The starting design is a nanobody that rests its three CDR loops on a patch of helix and loop in a hydrolase from Rhodanobacteraceae.

The target: MLFRAIGLVGTPYRYGGNTPGGGFDCSGLVDYVYRTEAGVALPRTAQEIGALDAPRIRRDDLAPGDLVFFRGRGRRITHVGIYVGEGRFVHAPDTGGTVRLDELDGPYWRQHFLYGKRVLD

The starting nanobody: QVQLVESGGGPVEAGGSLRLSCAASGRTDSIFLMAWFRQAPGKEREFLSVLFVSHDYTSIADSVKGRFTMSRDPAKITVYLQMNGLKPEDTAVYYCAAVRRRGLIRTSDPRYYDDWGQGTQVTVSS

Backbone model:
Amino acid sequence: MLFRAIGLVGTPYRYGGNTPGGGFDCSGLVDYVYRTEAGVALPRTAQEIGALDAPRIRRDDLAPGDLVFFRGRGRRITHVGIYVGEGRFVHAPDTGGTVRLDELDGPYWRQHFLYGKRVLD
Amino acid sequence: QVQLVESGGGPVEAGGSLRLSCAASGRTDSIFLMAWFRQAPGKEREFLSVLFVSHDYTSIADSVKGRFTMSRDPAKITVYLQMNGLKPEDTAVYYCAAVRRRGLIRTSDPRYYDDWGQGTQVTVSS
């Protein structure tokens, strides 16, 4: 799983995208990786995935493969990525960007982190 | 509100091929996943393959990878299972199944599937 997610670094962001050829938005990347590597279907939006009845994981308890959720200005989830270990996560950040690795301790991501979620067995 | 009808089963010699079909009807716009399972006598249902309908993405279980392929008819909700290199151990009732609800779905677990066909018998002779 993690090698596939990291291997998508550089794929263009596309709103509504969920394939390597079509590009990814944030939840589209998660959907693709979980579908292709784990045989797991997820709801389409970051907010719906974050609301699933699955264990919420504190920042210090994250394991590779866990989902990480971030807010914008309010308390609502606006973004999701995949934790890959060593304080890093892979995500499709926004229009004009590409799938990339970022650090949870980066200034923006630390301030906006809400929780992780463990949906894999 | 979704009806599934499998067809294409029957007797076949070892090493032979069959193509199974599953036609969906009713509220087919509600179908999120379609899958193939099989059940040999005295055994539990075994996952074979799944189609993520809106993604047009298929995957296949490792146990039959290289021999079985899932595909679909883009004009309608019909899925196929192409089975090559058939062995006596492939003898089973083959089922088509569908999921209509979105959410967290573990695709190899039959308990997540809402609708099932009646099955089609495949019998592989030595």

Residues are numbered sequentially along each chain, not by an antibody scheme. In CDR2, the binder's F52, H55 and Y57 gather around the target's R35. In CDR3, I105 and T107 form backbone hydrogen bonds with the target's A41 and G39, and F32 from CDR1 also leans on A41.

Every structure here is computed, and every effect comes from comparing predicted interfaces rather than from measurement. Each design is built on the best so far, called the reference, and judged against it.

The first design is F32→L + L33→S. F32 lies against the target's A41, while L33 has no lasting contact with the target. Predicted binding is greatly reduced, and the nanobody can no longer be placed with confidence. Losing the ring may matter, or serine may weaken the loop's internal support, but the two changes cannot be separated.

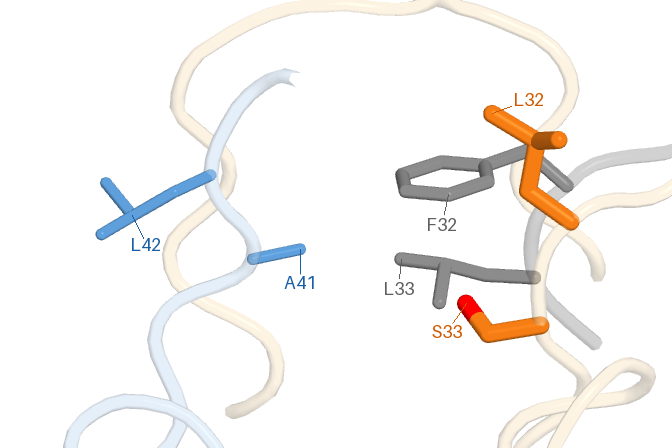
F32→L + L33→S near the target's A41 and L42, with old side chains in gray, new ones in orange and target residues in blue. In every panel, a dashed line is a polar contact in that particular model; the text follows the consensus of the predictions, so the two can differ.

F32→V + I105→F alters two side chains that touch the target's A41. The result is a large predicted loss, with no reliable pose. Shrinking one while enlarging the other may spoil the fit around this small alanine, though either change could be responsible.

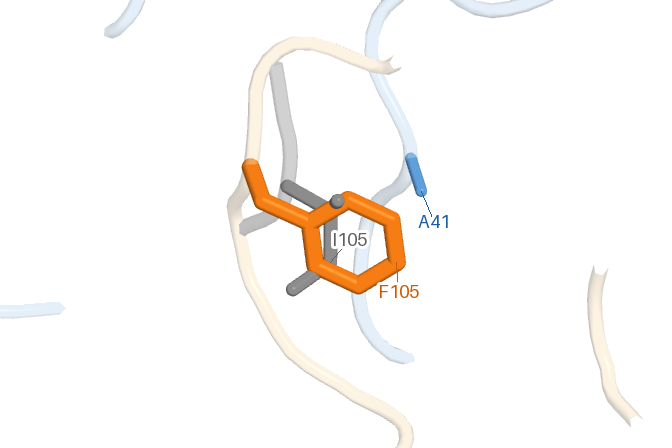
I105→F beside the target's A41.

F52→Y adds a hydroxyl to a ring that rests on the target's R35 and A41. Predicted binding is essentially unchanged, so the reference stays. Tyrosine touches the same residues, suggesting that the ring does the work and the hydroxyl is simply tolerated.

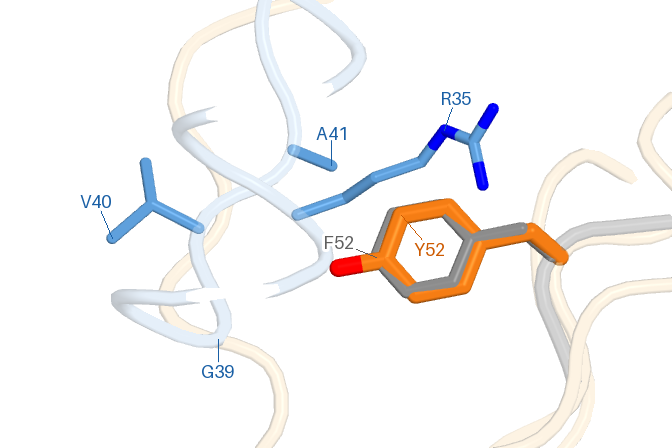
F52→Y with the target's R35, G39, V40 and A41.

In Y57→D + G103→I, the original tyrosine lies against the target's R35 and T36, and the glycine grazes A41, L42 and P43. Predicted binding falls sharply, and no dependable arrangement emerges. Aspartate might attract R35, but it gives up a broad packing surface, while isoleucine may crowd CDR3. Neither can be blamed alone.

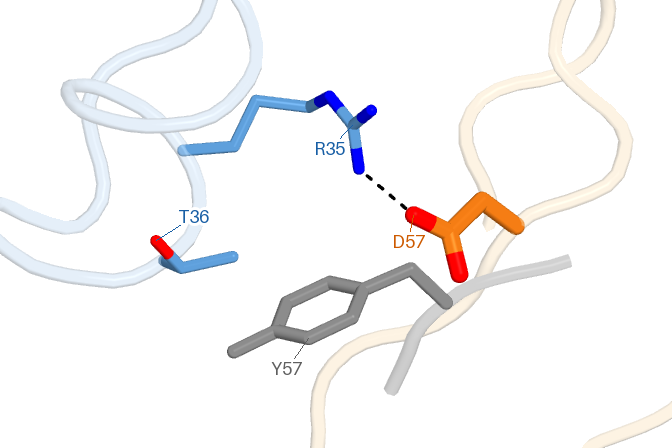
Y57→D near the target's R35 and T36.

F52→L replaces the ring touching the target's R35 and A41 with a branched aliphatic side chain. This brings a large predicted loss. Leucine reaches R35 but not A41, and the binder's H55 lets go of the target's D31 and R35. Extra packing by the binder's L104 does not compensate. A flat ring at 52 probably helps hold CDR2 in position.

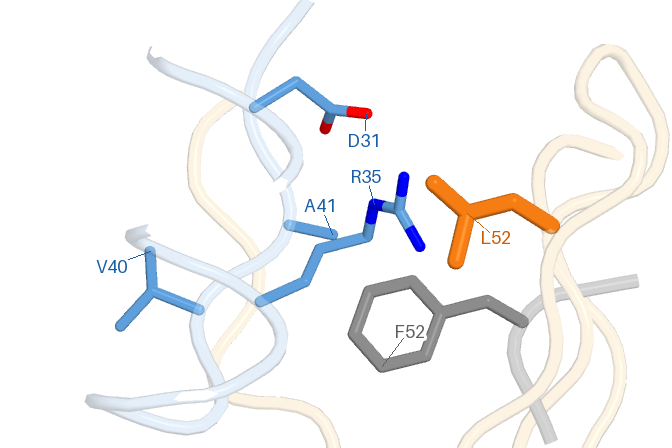
F52→L among the target's D31, R35, V40 and A41.

Y57→R puts a positive charge where tyrosine meets the target's R35 and T36. Predicted binding is much reduced, and the nanobody's placement becomes uncertain. The likely costs are the missing aromatic face and repulsion between two arginines.

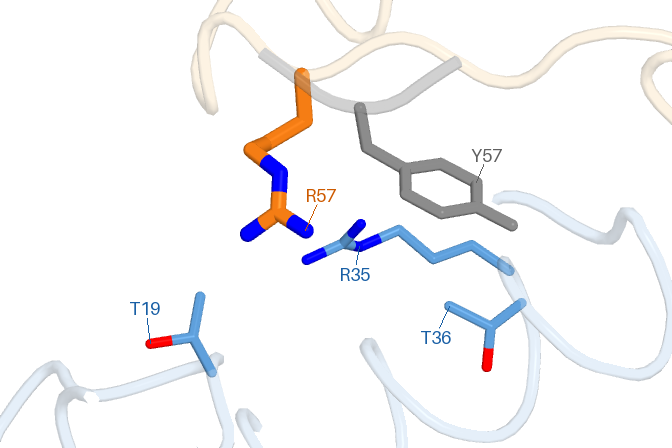
Y57→R with the target's T19, R35 and T36.

G103→P changes the CDR3 glycine that skims the target's A41, L42 and P43. A large predicted loss follows. Proline only brushes A41, a difference too small to explain the result. It may restrict a backbone that needs glycine's freedom to turn.

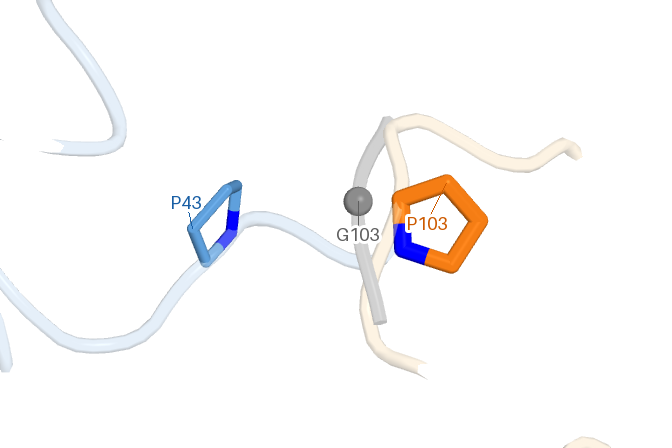
G103→P beside the target's P43.

G103→S + I105→P alters that same lightly touching glycine, along with the isoleucine that packs against and hydrogen bonds to the target's A41. Predicted binding drops steeply, leaving no trustworthy pose. Proline lacks a backbone NH and could disrupt the pairing with A41, although serine at 103 may contribute too.

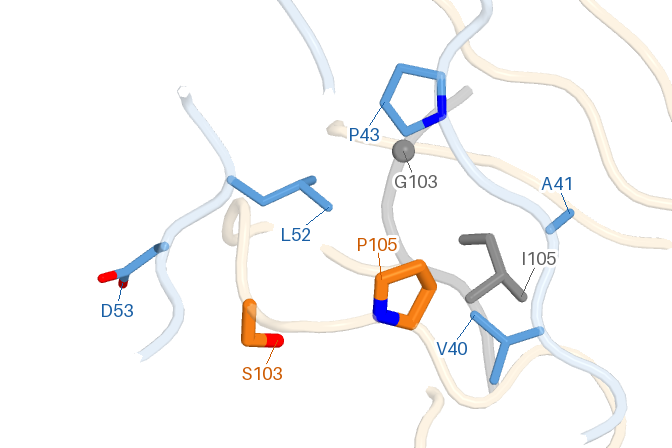
G103→S + I105→P with the target's V40, A41, P43, L52 and D53.

H55→N replaces a histidine that hydrogen bonds to the target's N18 and D31 and lies against R35. The predicted loss is large. Asparagine makes only glancing contact with N18, T19 and R35, though the binder's R102 now touches the target's R44. A shorter, neutral side chain apparently cannot sustain the histidine's polar links.

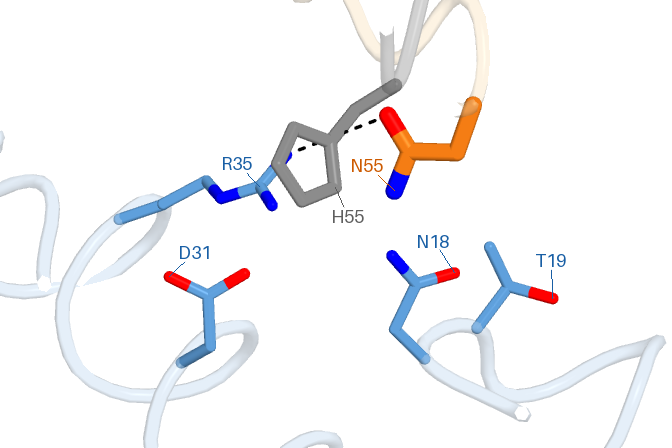
H55→N among the target's N18, T19, D31 and R35.

F52→Y + I105→G revisits the ring on the target's R35 and A41 and removes the isoleucine side chain from its place against A41. Predicted binding is improved, and both changes enter the new reference. Y52 stays on R35, and G105 keeps the backbone bond to A41. The binder's R102 now forms a salt bridge with the target's D31, bonds to the L42 backbone and lies along R44, while the binder's R106 and T107 give up some contact.

Because F52→Y alone made little difference, glycine is the likelier source of the gain, at least alongside tyrosine. Less bulk at 105 may let CDR3 settle so that R102 can engage.

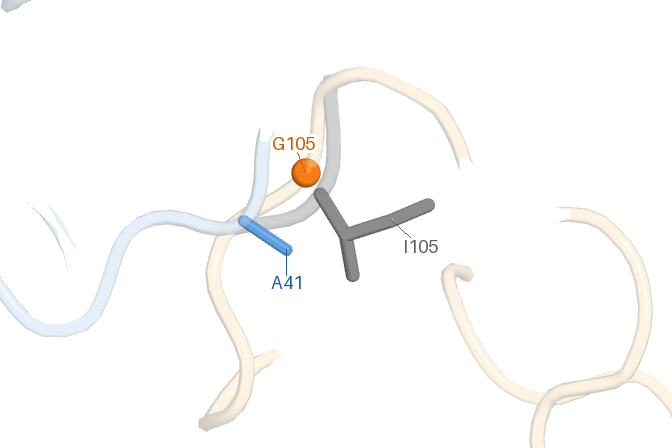
I105→G next to the target's A41.

G105→V adds a small branched side chain where glycine holds the target's A41 through its backbone. Predicted binding stays about level, and the reference keeps glycine. The backbone bond survives while nearby contacts trade places: the binder's Y52 regains A41, for example, and its Y112 loses it. Glycine's special flexibility therefore seems unnecessary here.

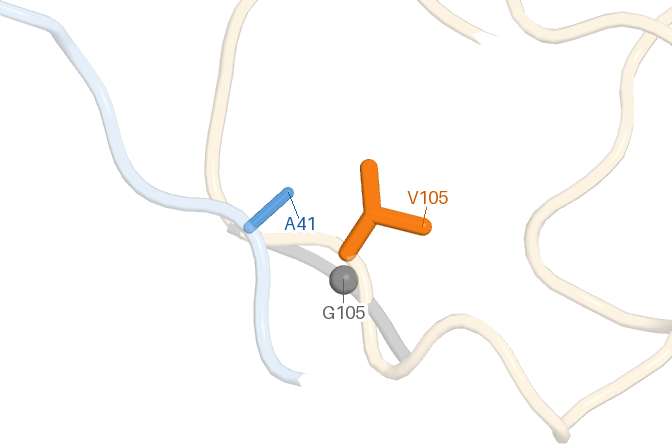
G105→V beside the target's A41.

Y57→W + G105→N enlarges the ring on the target's R35 and T36 and adds a polar side chain at the backbone link to A41. Predicted binding is greatly reduced, with no well-defined complex. Tryptophan may be too bulky, or asparagine may be poorly suited to a nonpolar spot. This pair cannot tell us which.

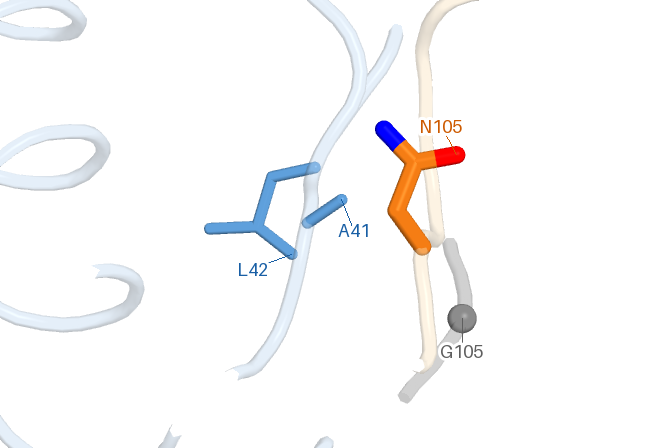
G105→N, laid onto the earlier design's pose, near the target's A41 and L42.

G105→L + R106→Y changes neighbors in CDR3. G105 pairs with the target's A41, while R106 bonds to the A38 backbone, touches V40 and forms a salt bridge with D121. The outcome is a large predicted loss. Leucine keeps the backbone bond and packs against A41. Tyrosine retains V40 but replaces the salt bridge with a bond to D121's backbone. The lost charge and the renewed bulk at 105 are both plausible causes.

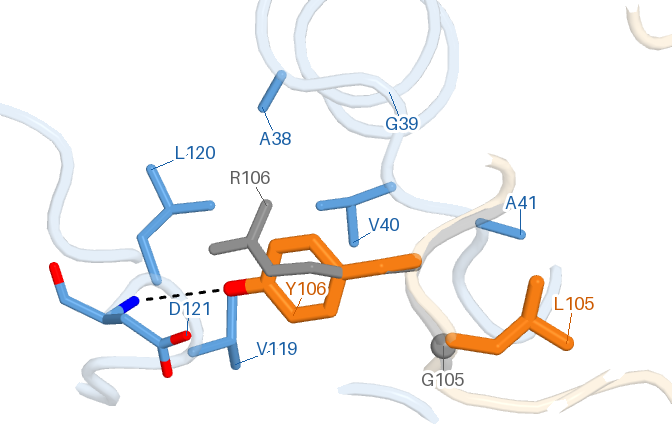
G105→L + R106→Y with target residues including A38, V40, A41 and D121.

H55→D places an acid where the reference's histidine hydrogen bonds to the target's N18, D31 and R35. This gives a predicted gain, and D55 joins the reference. Aspartate exchanges that network for a salt bridge with R35. Asparagine is nearly the same size yet fared badly, which points to charge as the reason, although it was tried in the starting background.

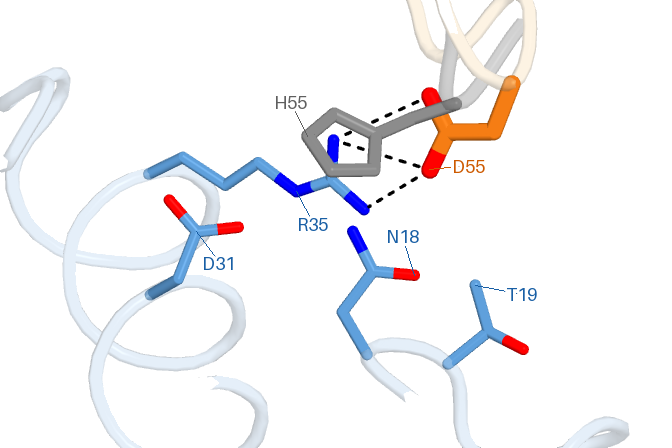
H55→D among the target's N18, T19, D31 and R35.

Y57→F removes the hydroxyl from the ring resting on the target's R35 and T36. There is no appreciable change in predicted binding, and tyrosine is retained. Phenylalanine covers the same residues, so the hydroxyl appears dispensable.

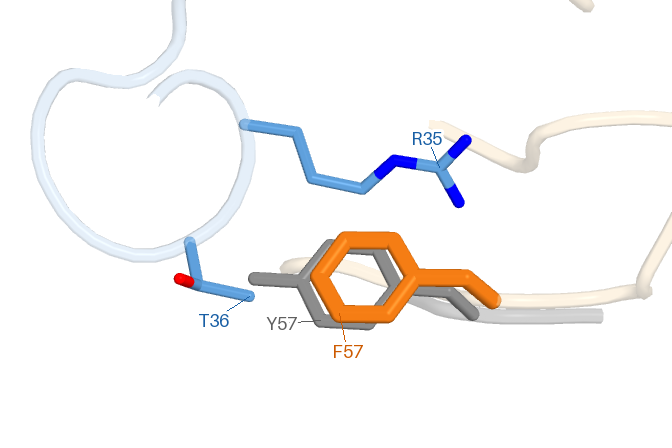
Y57→F against the target's R35 and T36.

D29→S removes a charge from a CDR1 residue with no persistent target contact. Predicted binding is effectively unchanged, as is the reference. Serine does not engage the target either, as one might expect outside the interface.

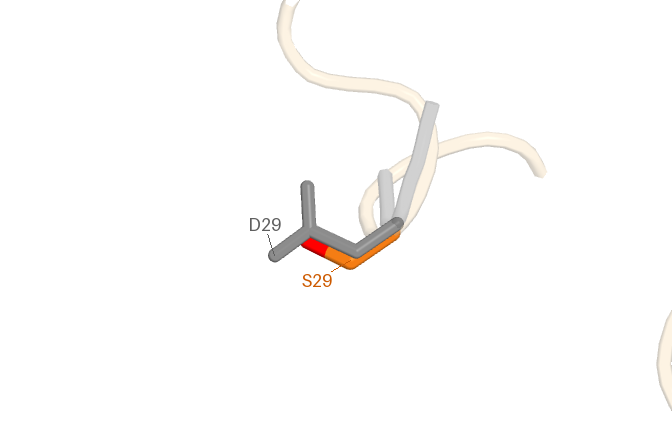
D29→S, with no target residue close enough to be drawn.

Y57→F + G105→V combines changes at the ring on the target's R35 and T36 and at the backbone link to A41. Predicted binding holds roughly steady, and neither is carried forward. Both positions keep their contacts, and valine brings much the same local reshuffling as before. The two substitutions seem as tolerable together as apart.

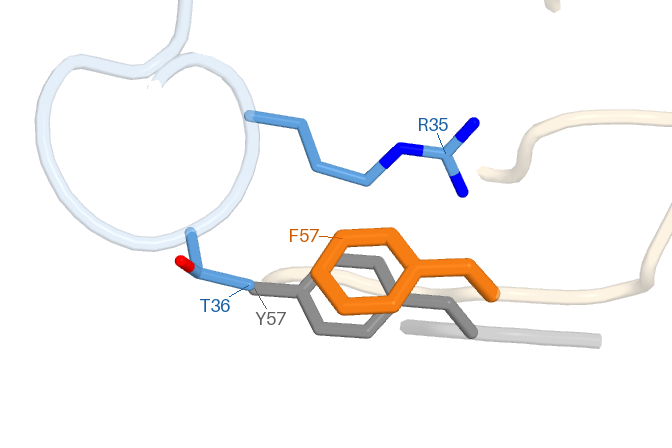
Y57→F, from the paired design, near the target's R35 and T36.

F32→W enlarges the CDR1 ring that leans on the target's A41. Predicted binding is reduced, so phenylalanine stays. Tryptophan still touches A41, and the contacts offer no clear explanation. Its larger ring may fit less comfortably among the binder's loops.

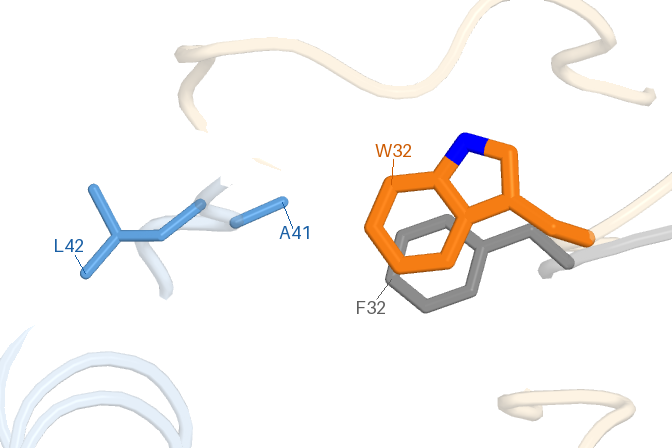
F32→W beside the target's A41 and L42.

The best design overall carries F52→Y + H55→D + I105→G. Its predicted binding is improved over the start, and its interface is modelled with confidence.

The final nanobody: QVQLVESGGGPVEAGGSLRLSCAASGRTDSIFLMAWFRQAPGKEREFLSVLYVSDDYTSIADSVKGRFTMSRDPAKITVYLQMNGLKPEDTAVYYCAAVRRRGLGRTSDPRYYDDWGQGTQVTVSS

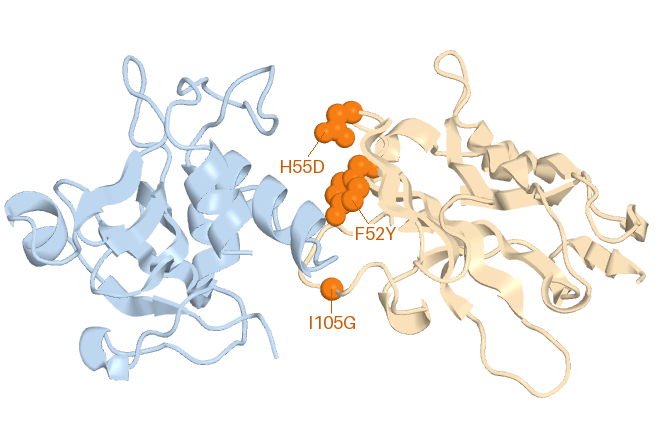
The final complex, with the target in pale blue, the binder in pale orange and side chains that differ from the start as orange spheres.

The predictions favor a binder that surrounds the target's R35 with aromatic rings and a negative charge: phenylalanine or tyrosine at 52 and 57, and aspartate at 55. In CDR3, they favor backbone pairing from 105 and T107 to the target's A41 and G39, with glycine or valine at 105. In the best design, the binder's R102 reaches the target's D31, L104 supplies nonpolar packing against L52 and V119, and F32 and Y112 flank A41.

The single changes they disfavor are leucine at 52, asparagine at 55, arginine at 57, proline at 103 and, less severely, tryptophan at 32. Proline, phenylalanine, leucine or asparagine at 105, and the replacement of R106, fared badly only alongside other changes, so those call for caution rather than a firm rule.